Substitutions in a nanobody designed against a bacterial PIN domain-containing protein

The starting design was a nanobody (VHH) of 118 residues, modelled against a largely helical face of a bacterial PIN domain-containing protein.

Target sequence: MPDKQVFVLDANIIVSAVLLPRSLTRKAFDKVLRDGEIVVSEAVVNELDEVLRRPKLNNYVHEEERIQFLMMLLRESRIVRGNRVVEDCRDPKDNKYLELALEAGANCILSGDKDLLVLHPYHGIKIRNPQQFLDGE

Starting nanobody: EVQLVESGGGLVQPGGSLRLSCTASGMSSRFYIMGWYRQAPGNQRELAATIFSNGGTVYADSVKGRFTISRDKNTVYLQMNSLKPEDTAVYYCHLFLLSESRRFKEYWGQGTQVTVSS

Predicted complex (target, then binder):
Amino acid sequence: MPDKQVFVLDANIIVSAVLLPRSLTRKAFDKVLRDGEIVVSEAVVNELDEVLRRPKLNNYVHEEERIQFLMMLLRESRIVRGNRVVEDCRDPKDNKYLELALEAGANCILSGDKDLLVLHPYHGIKIRNPQQFLDGE
Amino acid sequence: EVQLVESGGGLVQPGGSLRLSCTASGMSSRFYIMGWYRQAPGNQRELAATIFSNGGTVYADSVKGRFTISRDKNTVYLQMNSLKPEDTAVYYCHLFLLSESRRFKEYWGQGTQVTVSS
């Protein structure tokens, strides 16, 4: 059986894809859906929910559309649970992406965050921004 | 098997109040988004309000400040105050639930009619 690629996306990648449908980040998001499967944890979903409800985003997309996007994303995703704990990221809030990626056996974390990008490769897991991902890196 | 039981609809005068309830049974997880969508004749079904299992709420702009969503265990309530004729619709309970298969599934109630008329 062909192995599907397993992806972790940070919340800002997802938010940017929602807000800017013609962006480089949206192109990367769409390629992820073609190439494999998005995994999320409950911690990541809670963060996505919080971020997508921020009033600032009302300037771009109505709150109800953002929740519909979250539900669409979750329909396409697999939930991964685990108890792995790491502290390798300079920003402690971002350790959940590393924990999820390790638990899921992810191939790639898609992120624009320098604190995550600097950790590439992380135990064999790629950490790439949208441009790097689209370029095949 | 997950089942949703709605109640609380009815006929009310403009400015009145109603309280909808929706009880979910058979839930295998406590990780969900639950709430109400509404559909007026000739329109598409639209969001009214949702509550996430973490307590976060979302309201459509058209109901913000007048409707309050809350929960108690498996039951979600929609308190509808200052009702307007424009709120007339069938209100459907919606549950978006993390299942044992590690995927989200959706469930819909049968719908309850809310009519706001003088």

All structures and outcomes described here were computed from predicted complexes and their interfaces, and none was measured. Residues are numbered sequentially along each chain, not by an antibody scheme.

In the starting model, F31 of CDR1 and F52, N54 and V58 of CDR2 lay against the target's helices, around V45, D49, R53 and I67. CDR3 covered target M71, L74 and I79 with F96, L98 and F104, while its R103 and E106 formed salt bridges nearby. The framework also took part, with Y37, L47 and K64 meeting target Q68, E64 and E63, respectively. Each mutant was built on the best design so far, called the baseline, and compared with it.

1. R103V replaced a CDR3 arginine that formed a salt bridge with target E37. The mutant came out behind in the prediction and was set aside. Valine found no lasting contact, and the backbone hydrogen bond between neighbouring binder R102 and target I79 disappeared, although binder F31 and F52 gained some packing. A β-branched residue may have disturbed the local backbone, so the cost could not be assigned to the lost charge alone.

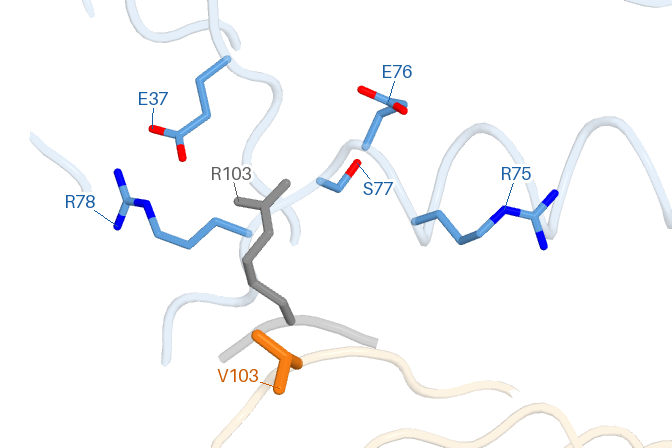
R103V near target E37 and R75 to R78, with the old side chain in gray, the new one in orange and target residues in blue. In every panel, a dashed line is a polar contact in that particular model; the description keeps to bonds found in a majority of the models.

2. In CDR2, F52L exchanged a ring resting on target V45 and D49 for a smaller aliphatic side chain. The prediction placed it level with the baseline, which was retained. Leucine kept the contact with D49 but not V45, and the backbone of binder G56 gained a hydrogen bond to target R53. The aromatic ring appeared dispensable.

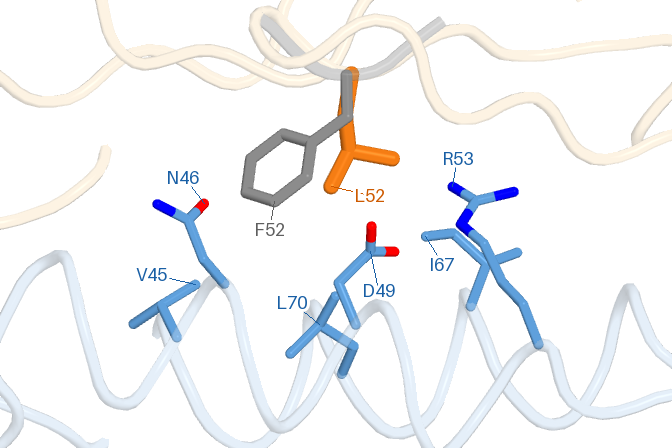
F52L among target V45, N46, D49, R53, I67 and L70.

3. F31Q put an amide in place of the CDR1 phenylalanine that lay across target E42, V45 and N46. This mutant fell behind in the prediction and was dropped. Glutamine still touched E42 and V45, and it hydrogen-bonded to N46 and the E42 backbone. Elsewhere, binder S99 gained a backbone hydrogen bond to target R81, while binder R102 lost its packing against target I79. The new polar bonds probably did not repay the cost of desolvating an amide and removing a broad nonpolar surface.

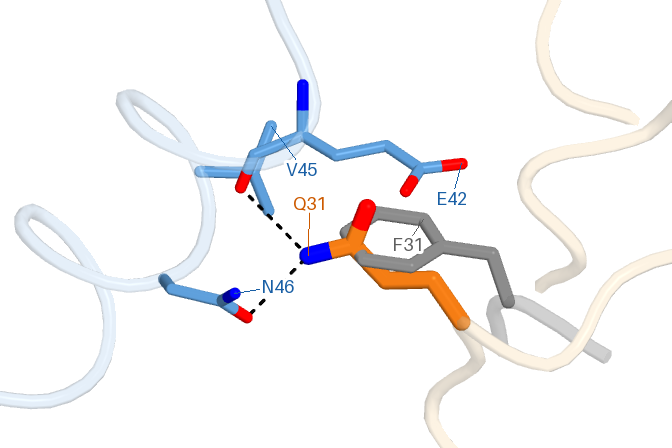
F31Q beside target E42, V45 and N46.

4. E106D shortened the CDR3 side chain that paired with target R75. It came out ahead in the prediction and became the baseline. Aspartate preserved the salt bridge, while in CDR2, F52 gained contact with target R53 and I67, and N54 gained a hydrogen bond to R53. The shorter acid may have held the same pairing with less loss of flexibility, or allowed the nanobody to settle differently.

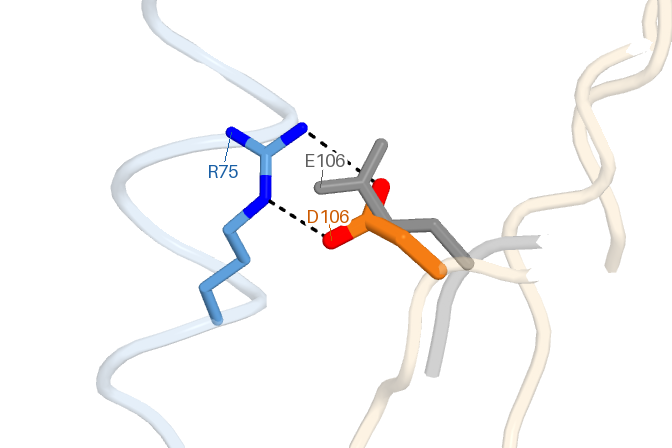
E106D opposite target R75.

5. F96I altered the CDR3 residue seated on target M71, L74 and R75. The mutant finished far behind in the prediction, and phenylalanine stayed. The nanobody could no longer be placed reliably on the target, so no new contacts could be read. Isoleucine is hydrophobic too, which suggested a problem of shape, perhaps its branching close to the backbone.

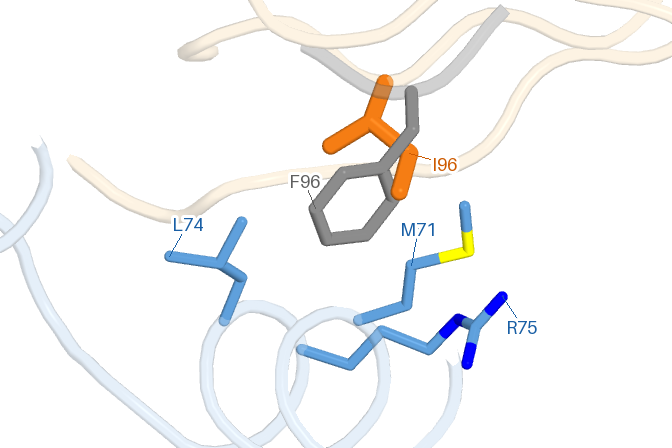
F96I with target M71, L74 and R75.

6. N54T changed a CDR2 asparagine that was hydrogen-bonded to target D49 and R53. Neither design led in the prediction, so the baseline stood. Threonine kept the bond to D49 and gave up the one to R53, suggesting that a small polar group able to reach the acid was sufficient.

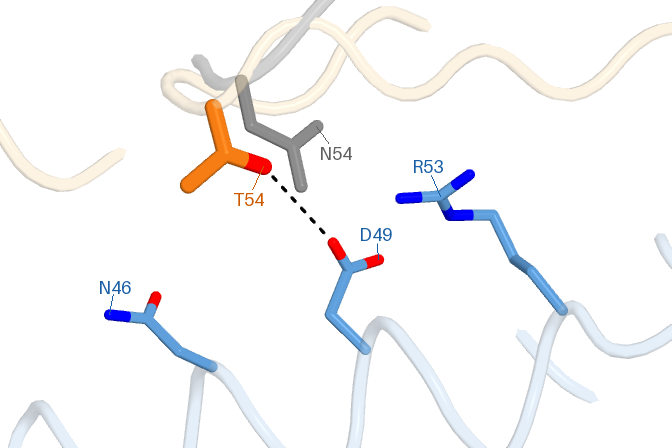
N54T near target N46, D49 and R53.

7. F52M introduced a flexible side chain where the CDR2 ring now touched target D49, R53 and I67. The result was about even in the prediction, and the substitution was not kept. Methionine contacted only D49. Binder N54 lost its bond to R53, but the binder T57 backbone gained one, and framework K64 formed a salt bridge with target E63. As with leucine, the ring's wider contacts seemed replaceable.

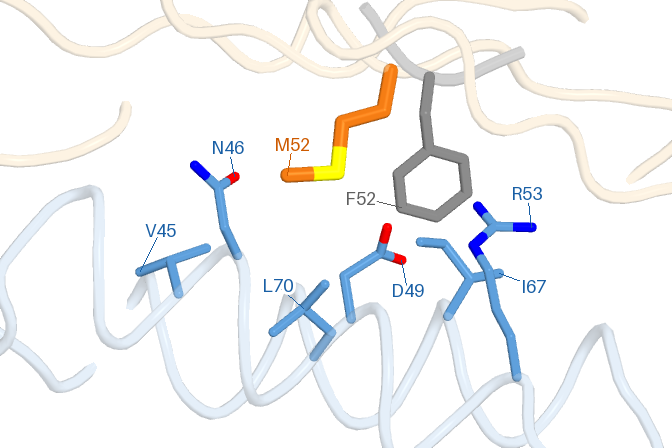
F52M surrounded by target V45, N46, D49, R53, I67 and L70.

8. V58T swapped a methyl group for a hydroxyl on a CDR2 residue lying against target E63, E64 and I67. The prediction put this mutant ahead, and it was carried forward with E106D. Threonine still rested on E63 and I67 and added a hydrogen bond to target R53. Binder F31 gained packing, binder F52 shifted its contacts from R53 and I67 to target V45, and framework Y37 lost its bond to target Q68. Threonine probably suited this mixed surface because it offered a polar group within much the same shape as valine.

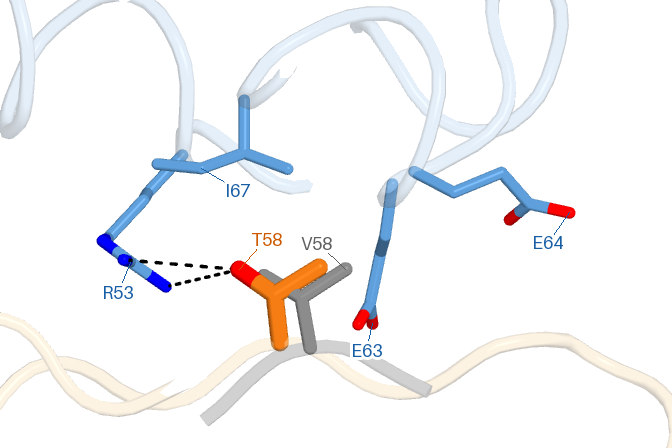
V58T alongside target R53, E63, E64 and I67.

9. S29R placed a long, positive side chain at a CDR1 position that had no persistent contact with the target. It came out far behind in the prediction and was discarded. Arginine found no partner either, and the only contact lost was between binder F52 and target V45. The contacts did not explain so large an effect.

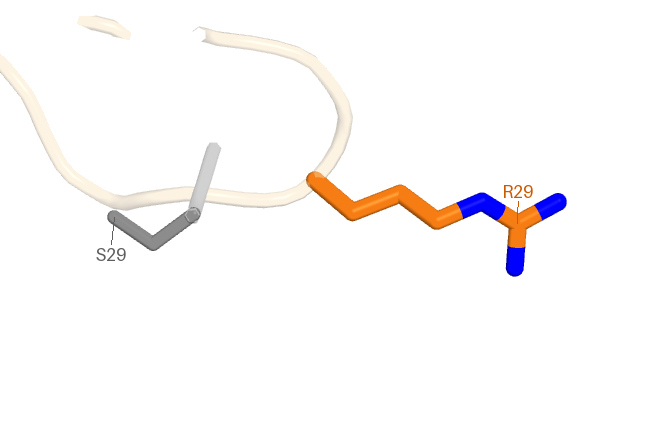
S29R, with the old binder laid onto the new pose and no target residue close enough to draw.

10. T57Q changed a CDR2 residue whose backbone was hydrogen-bonded to target R53. Mutant and baseline ran level in the prediction, and threonine remained. Glutamine made the same bond, as might be expected of an interaction that did not use the side chain.

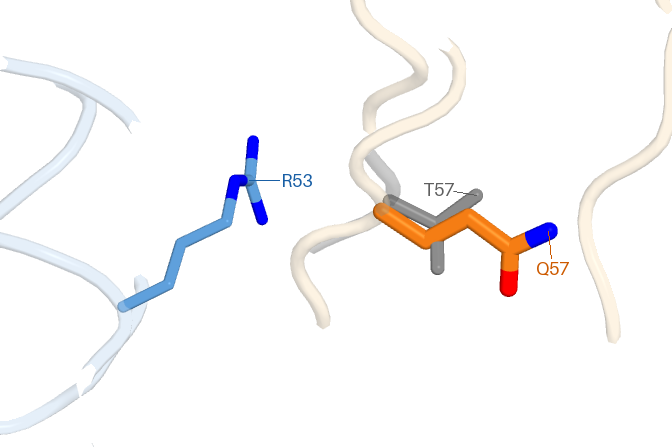
T57Q next to target R53.

11. F96L replaced the CDR3 ring on target M71, L74 and R75 with leucine. In the prediction it came out about even, leaving the baseline unchanged. Leucine covered M71 and L74, and binder D106 now leaned against R75. Hydrogen bonds from binder Y59 to target E63 and from binder R103 to target S77 were lost. Although isoleucine had been tested on an earlier baseline, the contrast suggested that this site depended more on side-chain shape than on aromaticity.

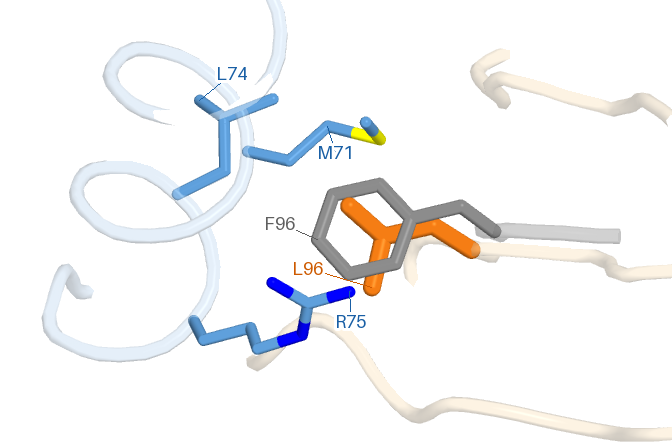
F96L with target M71, L74 and R75.

12. T50P introduced proline at a CDR2 position that only grazed target I67. The prediction left the mutant far behind, and it was not retained. Proline made the same marginal contact and framework L47 reached target Q68, but hydrogen bonds from binder N54 to target N46 and from the binder Y59 backbone to target E63 vanished. Proline lacks an amide hydrogen and restricts the backbone, so it may have distorted the strand supporting CDR2.

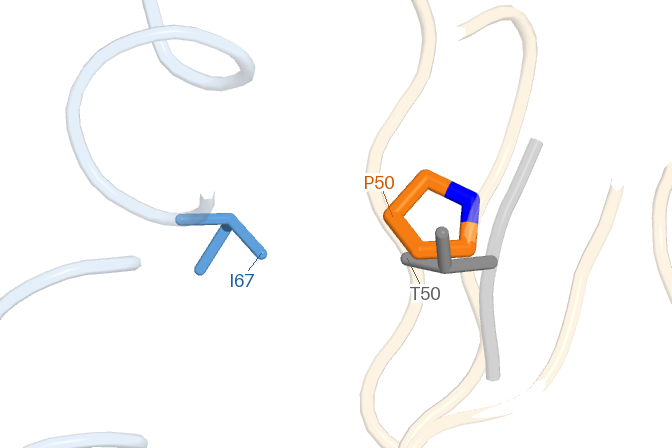
T50P near target I67.

13. N54L substituted a nonpolar side chain of similar size for the CDR2 asparagine, by now hydrogen-bonded to target N46 and D49. This mutant came out behind in the prediction, so asparagine stayed. Leucine merely rested against N46, which binder F31 no longer touched. Since threonine had been tolerated while keeping the bond to D49, the loss of that bond was a likely cause.

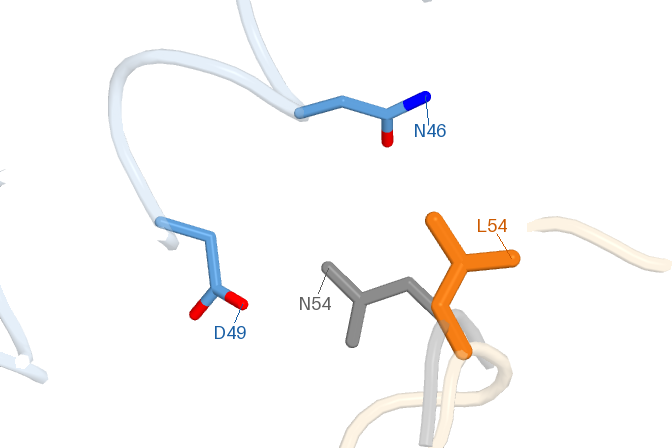
N54L beside target N46 and D49.

14. Y59R altered a CDR2 residue that reached target E63 through a backbone hydrogen bond. It drew level in the prediction and was not adopted. The bond persisted, while binder R102 lost contact with target R81. Arginine formed no salt bridge with E63, which probably explained why the added charge brought no benefit.

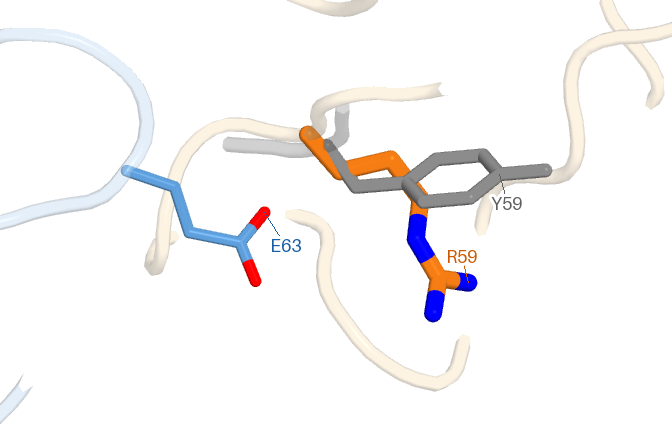
Y59R near target E63.

15. R103H replaced the CDR3 arginine that now paired with target E37, bonded to the target S77 backbone and lay against the similarly charged target R78. The prediction showed little difference, and the baseline was kept. Histidine retained only the packing against R78, while the binder G56 backbone gained a bond to target R53. Relief of charge repulsion may have offset the lost bonds. Unlike valine earlier, histidine also left the backbone bond between binder R102 and target I79 intact, which perhaps mattered more than the salt bridge.

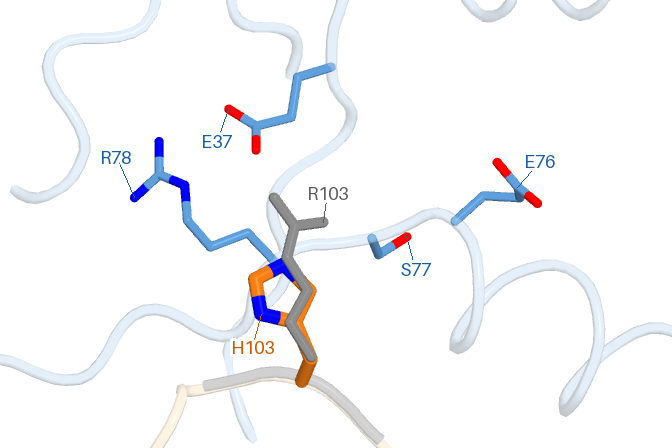
R103H among target E37, E76, S77 and R78.

16. F52S put a small hydroxyl-bearing residue in place of the CDR2 ring on target V45 and D49. The mutant came out ahead in the prediction and became the baseline. Serine hydrogen-bonded to D49, the binder G56 backbone bonded to target R53, and binder F31 traded its contacts with target E42 and N46 for D49. Leucine and methionine had made no difference on earlier baselines, and the G56 bond had appeared before without benefit. The gain therefore probably came from giving the carboxylate a polar partner.

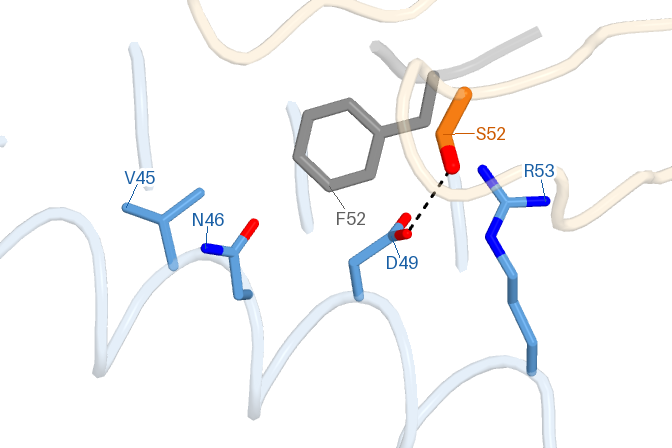
F52S among target V45, N46, D49 and R53.

The best design overall was F52S/V58T/E106D, which came out far ahead of the starting nanobody in the prediction and had a confidently modelled interface.

Final nanobody: EVQLVESGGGLVQPGGSLRLSCTASGMSSRFYIMGWYRQAPGNQRELAATISSNGGTTYADSVKGRFTISRDKNTVYLQMNSLKPEDTAVYYCHLFLLSESRRFKDYWGQGTQVTVSS

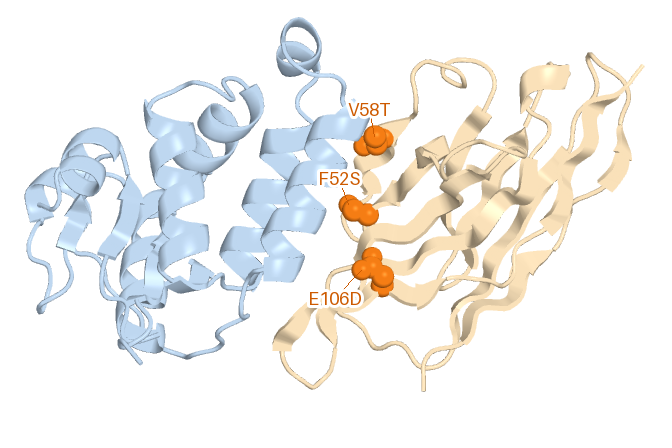
The whole final complex, with the target in pale blue, the binder in pale orange and the side chains of F52S/V58T/E106D as orange spheres.

Taken together, the predictions favored small polar side chains where CDR2 met the target's charged helical surface. Binder positions 52 and 54 did best with hydrogen-bond donors for target D49, namely serine at 52 and asparagine or threonine at 54. Threonine at 58 could both bond to target R53 and cover target I67. Binder positions 57 and 59 acted through their backbones and tolerated the substitutions tried.

Elsewhere, the predictions favored hydrophobic cover, with phenylalanine at binder position 31 over target V45, and phenylalanine or leucine at 96 over target M71 and L74. Binder I33, L98 and F104 extended this cover but were never varied. At its edge, aspartate was preferred to glutamate at binder position 106 opposite target R75, and position 103 accepted arginine or histidine. The binder substitutions to avoid, on this computed evidence, were β-branched residues at 96 and 103, glutamine at 31, leucine at 54, proline at 50 and arginine at 29. The last two showed that a position with little or no target contact was not necessarily free to change.